# Side-chain replacements in a minibinder for a bacterial DUF2283 protein

The starting design was a helical minibinder of 94 residues, modelled against a bacterial DUF2283 domain-containing protein through its third and fourth helices.

Target sequence: MTDVTCDPEADAVHVRIGQGQIAKTQEAGPFIYDFDAEGRILGSEILSAKHVLAPGDWLAAPVPKAPRSDAAE

Starting binder: SEELRRAIRRLLEKIKEMEYVRGYYELFKDLFEEILDQSPRLRIYAIEASAALAAALKLPPSESIKSMKLVYQFLKELVENLREERERARKANQ

This is the structural model for those sequences.
């Protein structure tokens, strides 16, 4: 049920721990926590991942699906 | 890995030394132990949480408490979801 992606060009890691639609986020430095409408945490995004996180298996995590990321330009 | 466990242990000792967040020591200890005992695939969650705790310990007390509450909510939700997955898997194998 883990869903971890690493975008090495953006230096961002996204992790998912629950299911649902994101209704709210809260930031704490390079960490962004995603919540549903009931206040349960659904996951997080870590910015500046190489600077913030100790090296580990996340370096080999799949690159995120980007249905619109490059096409937006 | 033993490097991650040592790093977490050092962070927990710092939390134990700080009066305004000391109450989190046992809570985080139990959550990290459960995560690290289950699967190498869960290591990223422990890496993220330990980095977030390290960052929170550098903040002024009120901001540190707020950040640690977010880390606690993250780990607690993760562990509860893992317990539910284990229960479903156990029943499916019966």
């Amino acid at each position: 049920m883990t869903d971890v992606t690493c975008d090495p060009e953006a230096d961002a890691v996204h992790v998912r721990i629950g299911q649902g639609q994101i209704a709210k986020t809260q930031e704490a430095g390079p960490f962004i926590y995603d919540f549903d409408a009931e206040g349960r945490i659904l996951g997080s995004e870590i910015l500046s991942a190489k600077h913030v996180l100790a090296p580990g298996d996340w370096l080999a995590a799949p690159v995120p699906k980007a249905p619109r990321s490059d096409a937006a330009e | 890995s033993e490097e991650l466990r040592r790093a977490i242990r050092r962070l927990l000792e710092k939390i134990k030394e700080m009066e305004y967040v000391r109450g989190y020591y046992e809570l985080f200890k139990d959550l990290f132990e459960e995560i690290l005992d289950q699967s190498p695939r869960l290591r990223i969650y422990a890496i993220e949480a330990s980095a977030a705790l390290a960052a929170a310990l550098k903040l002024p007390p009120s901001e540190s408490i707020k950040s640690m509450k977010l880390v606690y909510q993250f780990l607690k939700e993760l562990v509860e979801n893992l317990r539910e997955e284990r229960e479903r898997a156990r029943k499916a194998n019966q």

On helix 3, binder Ile44, Tyr45, Ile47, Ala51 and Ala52 covered a largely hydrophobic surface that included target Val4, Val15, Phe31, Val52, Leu53 and Trp58. Binder Glu48 hydrogen-bonded to target Ser44, and binder Arg43 formed a salt bridge with target Asp57. Helix 4 ran from binder Leu70, beside target Tyr33 and Phe35, past the loop containing target Ile17, to binder Glu85 at the target's N-terminus.

All structures and outcomes here are model predictions, untested by experiment. Each round made one replacement in the incumbent, the best design up to that point, and was compared with it.

## 1. F74I

F74I was strongly disfavored by the calculation. On helix 4, binder Phe74 had spanned target Val15, Ile17, Tyr33 and Ile41, whereas the variant could not be placed reliably. Isoleucine is hydrophobic too, but shorter and β-branched, so it probably could not fill the space occupied by the ring.

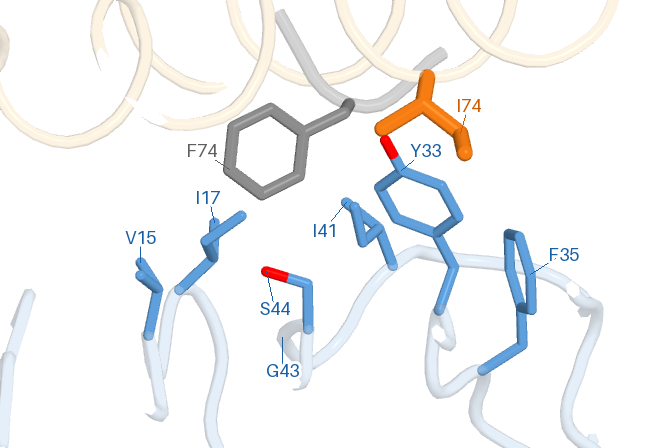
F74I near target Val15, Ile17, Tyr33 and Ile41, with the old side chain in gray, the new one in orange and target residues in blue. Dashes in these pictures mark polar contacts in a single prediction; the description keeps to bonds found in a majority of the models.

## 2. E77Q

E77Q was predicted to stabilize the complex and became the incumbent. Binder Glu77, on helix 4, had rested against target Ile17 alone, while glutamine also reached Arg40 and Ile41. A neutral amide is less costly to bury than a carboxylate, which may have let it settle between these partly hydrophobic loops.

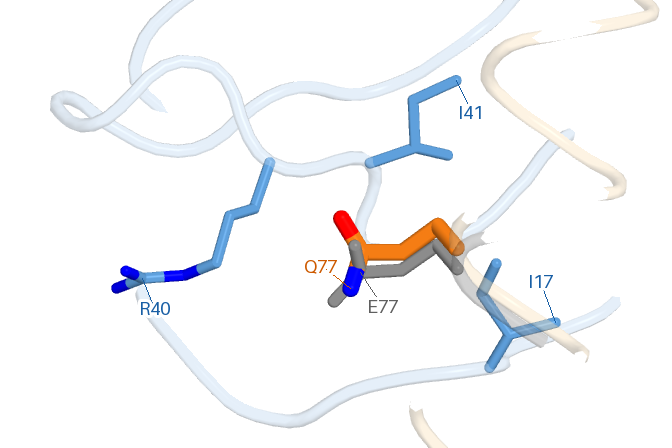
E77Q with target Ile17, Arg40 and Ile41.

## 3. I47L

The calculation favored I47L, which joined E77Q in the incumbent. On helix 3, binder Ile47 had contacted target Leu53 and Ala54, and leucine kept only Leu53. Elsewhere, binder Gln77 gained a hydrogen bond to the backbone of target Ile41. With less local contact, the benefit may have come from leucine's greater helix propensity or a subtle reseating of the binder.

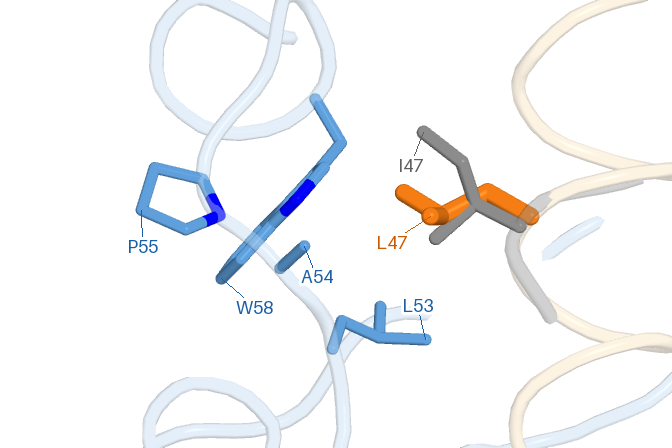
I47L beside target Leu53, Ala54, Pro55 and Trp58.

## 4. E48S

E48S left the predicted stability about unchanged and was not kept. Binder Glu48, on helix 3, had lain against target Phe31 and Ile46 and hydrogen-bonded to Ser44. Serine lost that bond and only grazed the surface. Binder Tyr45 switched its hydrogen bond from target Thr2 to the Asp3 backbone, and binder Gln73 met target Ile41. Glutamate's contacts may have only just repaid the cost of holding a charge among hydrophobic residues.

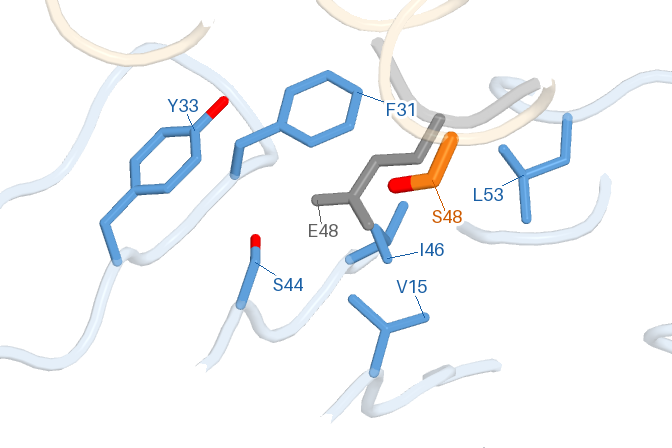
E48S among target Val15, Phe31, Ser44, Ile46 and Leu53.

## 5. L70M

L70M was predicted to destabilize the complex severely. Both side chains contacted target Gln26, Tyr33 and Phe35, so the local partners did not explain the result. Further along helix 4, however, binder Phe74 lost target Ser44, and binder Gln77 lost target Arg40 and its bond to Ile41. Branched leucine may have seated the helix better than flexible methionine.

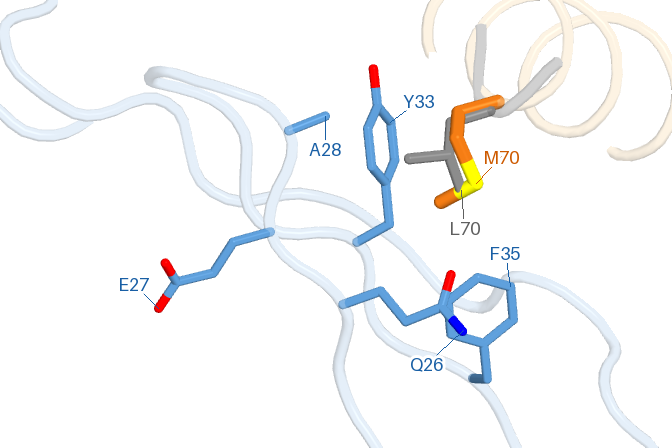
L70M against target Gln26, Tyr33 and Phe35.

## 6. R43F

The calculation weighed heavily against R43F, which yielded no dependable binding arrangement. Binder Arg43 no longer held its original salt bridge to target Asp57 in the incumbent and had no persistent partner, so lost contacts offered no explanation. An aromatic ring at this polar position may have disturbed the packing of helix 3.

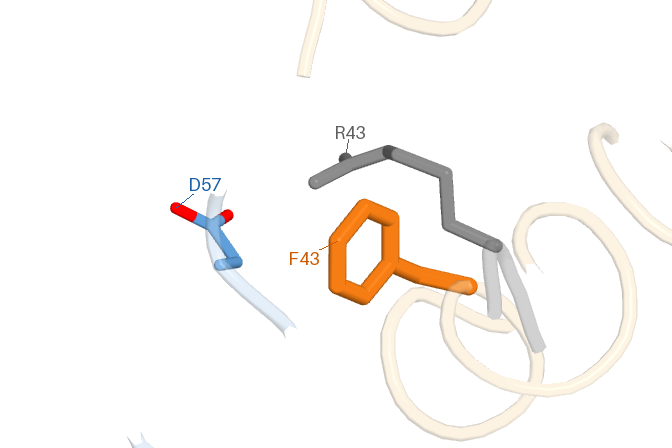
R43F and target Asp57.

## 7. V71M

V71M was neither favored nor disfavored, and valine stayed. Binder Val71, on helix 4, had only brushed target Tyr33, while the longer methionine settled against it. Binder Lys66 gained a hydrogen bond to the backbone of target Glu27, but binder Phe74 traded target Val15 for Gly43, and the Gln77 hydrogen bond disappeared. The gains and losses apparently cancelled.

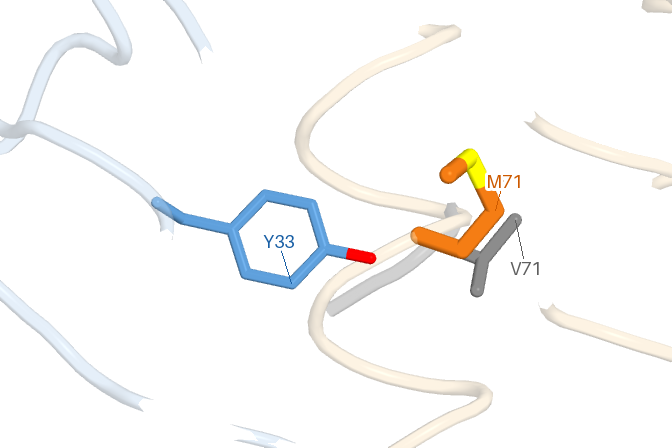
V71M next to target Tyr33.

## 8. S67W

A large destabilization was predicted for S67W. Binder Ser67, on helix 4, had made glancing contact with target Ala28, and the tryptophan variant had no well-defined placement. The bulky indole probably lacked room against this target strand.

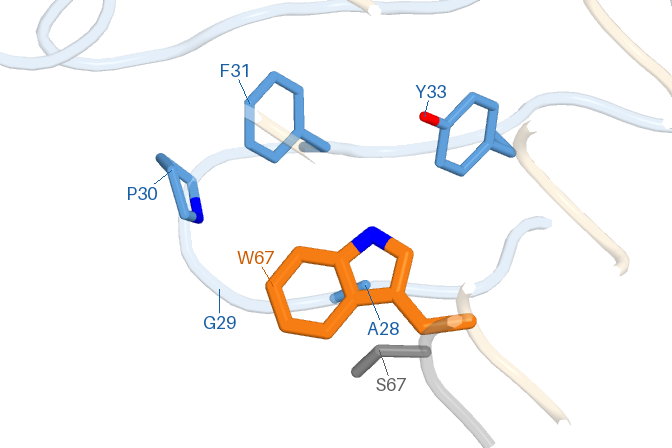
S67W near target Ala28, Gly29, Pro30, Phe31 and Tyr33.

## 9. N81H

N81H was sharply disfavored. Binder Asn81, on helix 4, had hydrogen-bonded to the backbone of target Ile17, a residue that histidine hardly reached. Binder Gln77 also lost Ile17 and binder Phe74 lost target Ser44, although binder Gln73 gained a bond to the backbone of target Gly39. The imidazole presumably could not reproduce the amide's hydrogen-bond geometry.

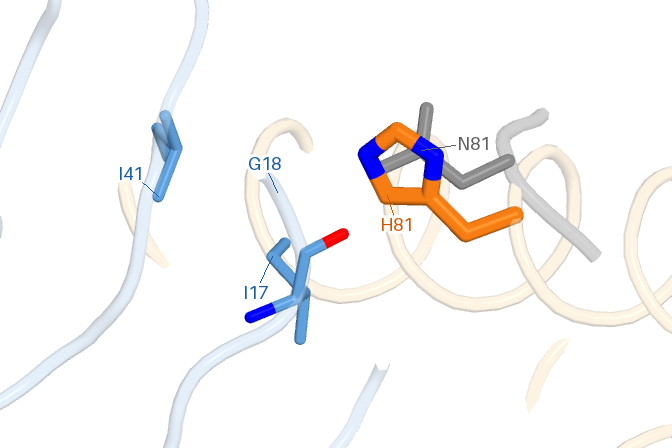
N81H beside target Ile17, Gly18 and Ile41.

## 10. L78Q

L78Q was expected to destabilize the complex greatly. Binder Leu78, on helix 4, had made a hydrophobic contact with target Ile17, and with glutamine the model found no convincing complex. Unlike at neighboring position 77, the amide here replaced a nonpolar group, and it probably covered Ile17 poorly.

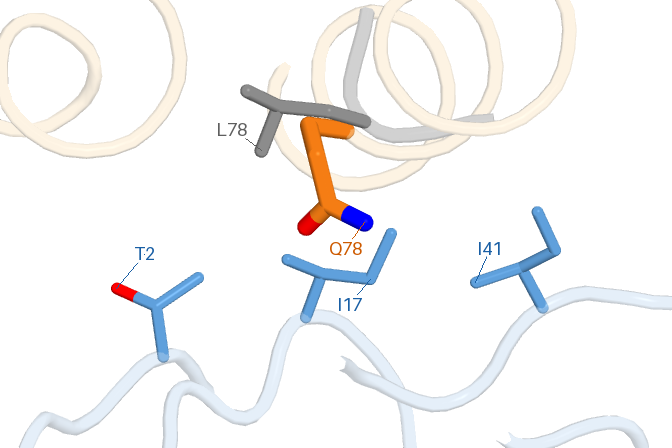
L78Q, overlaid on the earlier design's pose, with target Thr2, Ile17 and Ile41.

## 11. E85M

The calculation disfavored E85M. Binder Glu85, late in helix 4, had leaned on target Met1, whereas methionine found no lasting partner, and the Gln77 hydrogen bond was also lost. A charged side chain may suit this peripheral site near the target's N-terminus better than a hydrophobic one.

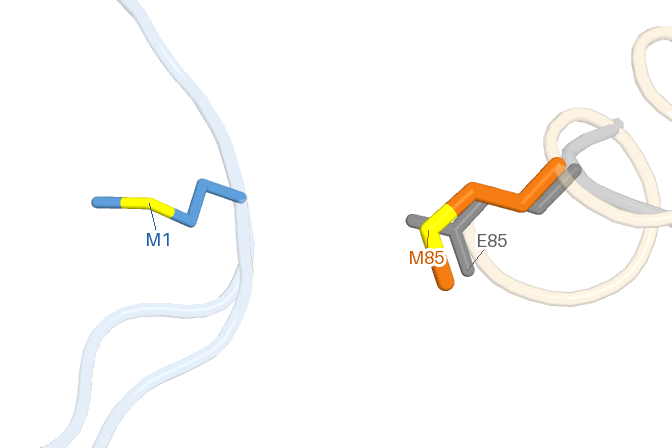
E85M near target Met1.

## 12. R88M

R88M made no appreciable difference to the prediction and was set aside. Neither arginine nor methionine at this position, near the end of binder helix 4, engaged the target consistently. The Gln77 hydrogen bond vanished here too, suggesting that its loss alone could not account for poor outcomes in other rounds.

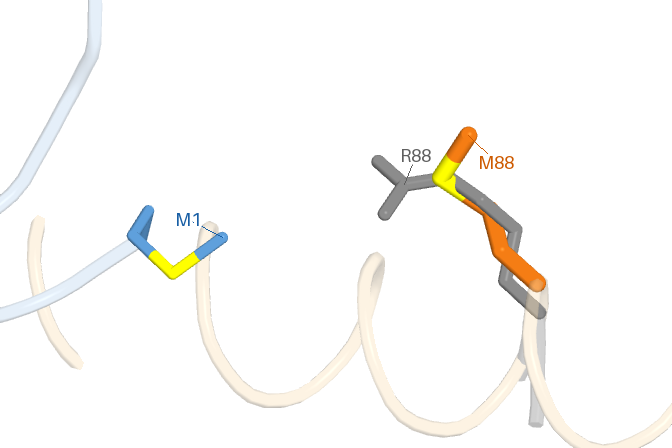
R88M and target Met1.

## 13. L47F

For L47F, the calculation predicted a far less stable complex. Binder Leu47 had sat against target Leu53, but phenylalanine met Trp58 instead. Although binder Glu48 gained target Val15, binder Tyr45 lost target Ile17 and Gln77 lost its hydrogen bond. The ring may have shifted helix 3, being too large for a site that accepted isoleucine and preferred leucine.

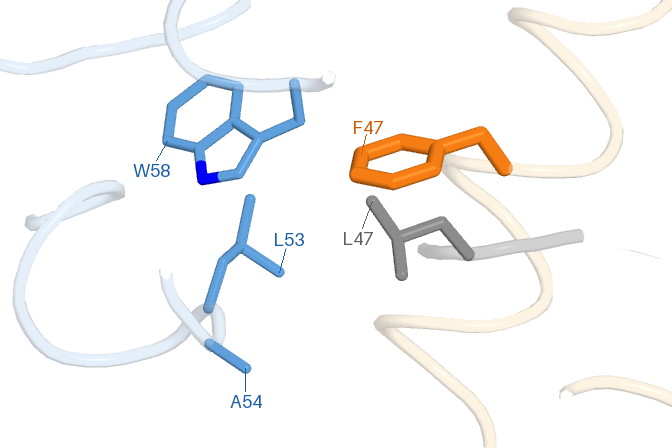
L47F beside target Leu53, Ala54 and Trp58.

## 14. S67E

S67E was neutral in the calculation, so serine was retained. Glutamate made fuller contact with target Ala28, while binder Phe74 lost target Ser44 and the Gln77 hydrogen bond dropped out. A flexible polar chain could presumably bend toward solvent where rigid tryptophan could not, but it brought no net gain.

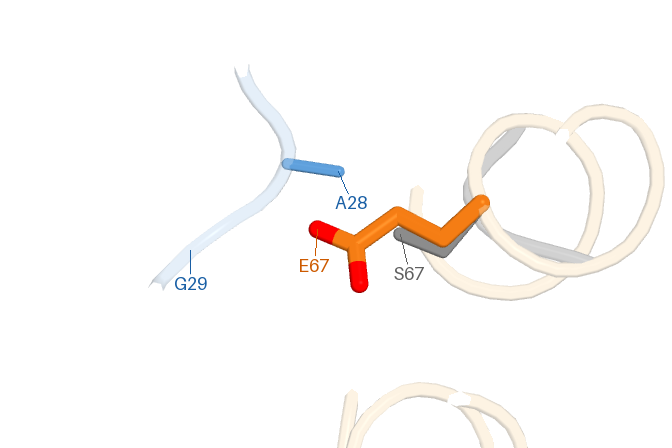
S67E next to target Ala28 and Gly29.

## 15. L70R

L70R was heavily disfavored. Binder Leu70 had nestled against target Gln26, Tyr33 and Phe35, while the arginine variant could not be positioned with confidence. Burying a charge there was probably costly, but the similar outcome with neutral methionine suggested that leucine's compact shape mattered as well.

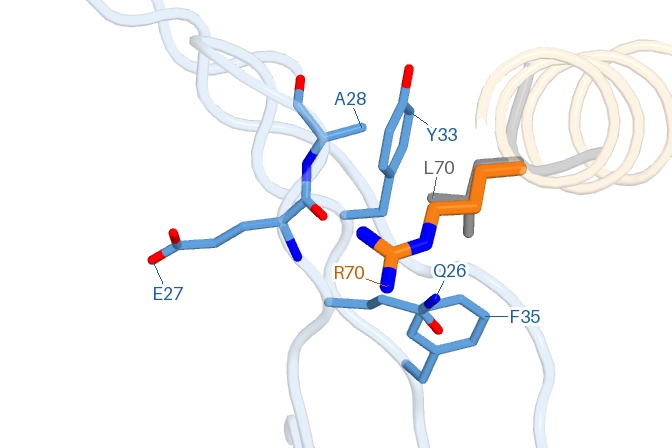
L70R, overlaid on the earlier design's pose, with target Gln26, Tyr33 and Phe35.

## 16. N81D

N81D was predicted to cause a major loss of stability. Aspartate gave up binder Asn81's bond to the target Ile17 backbone and only skimmed Ile17 and Arg40. Binder Leu78 also lost Ile17, while binder Tyr45 gained a bond to the backbone of target Asp3. Aspartate has asparagine's shape but lacks its hydrogen-bond donor. Together with N81H, this suggested a need for a precisely placed donor.

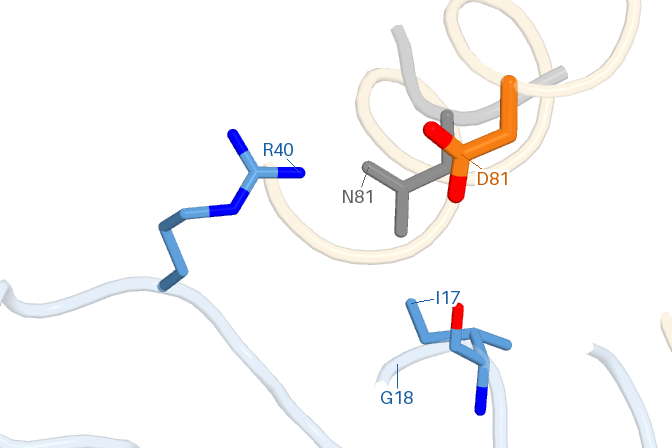
N81D beside target Ile17, Gly18 and Arg40.

## 17. R41E

R41E was disfavored by the calculation. Binder Arg41, on helix 3, had lightly touched target Thr2. Glutamate made no sustained contact, and the Gln77 hydrogen bond was lost. These small changes explained little, though the charge reversal may have been unwelcome near the target's acidic N-terminal segment.

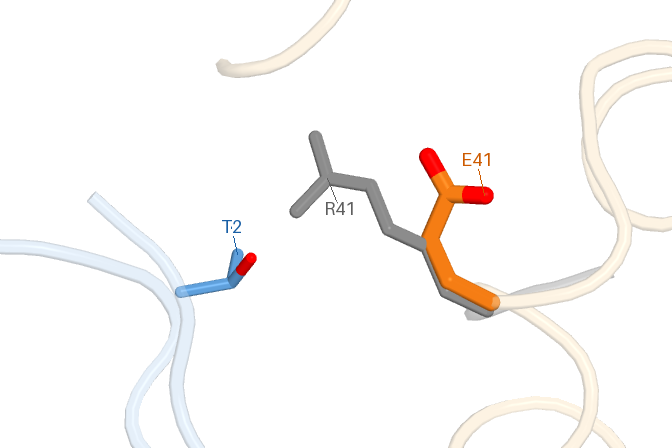
R41E near target Thr2.

## The resulting design

The best design carried E77Q and I47L. The calculation favored it strongly over the starting design, and its interface was predicted with confidence.

Final binder: SEELRRAIRRLLEKIKEMEYVRGYYELFKDLFEEILDQSPRLRIYALEASAALAAALKLPPSESIKSMKLVYQFLKQLVENLREERERARKANQ

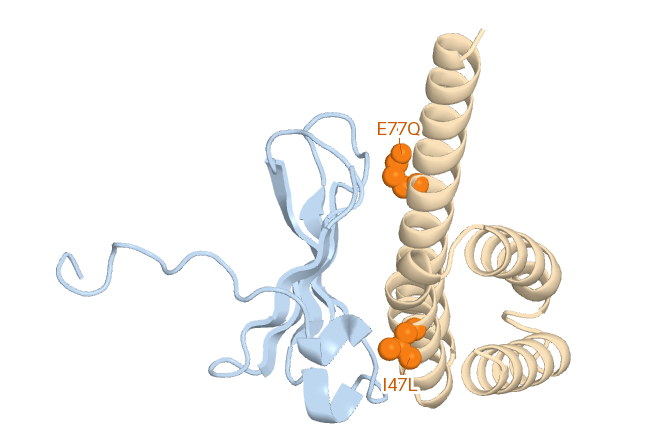
The whole final complex, with the target in pale blue, the binder in pale orange and the side chains that differ from the start as orange spheres.

## What the predictions favor

Binder helix 4 held most of the sensitive positions. The predictions favored a compact leucine at 70 against target Tyr33 and Phe35, and an aromatic ring at 74 across target Val15, Ile17, Tyr33 and Ile41. Around target Ile17, they favored a neutral amide at binder position 77, a hydrophobic side chain at 78 and asparagine at 81 to bond with the backbone.

On helix 3, leucine was the preferred residue at 47, facing target Leu53. Binder Ile44, Tyr45, Ala51 and Ala52 also contributed contacts but were never varied. Binder positions 48, 67, 71 and 88 each tolerated a replacement without benefit.

The predictions argued against bulky rings at binder positions 43, 47 and 67, and against replacing the peripheral Arg41 with an acid or Glu85 with methionine. They also warned against assuming that similar side chains are interchangeable: isoleucine for Phe74, methionine for Leu70 and aspartate for Asn81 were all strongly disfavored.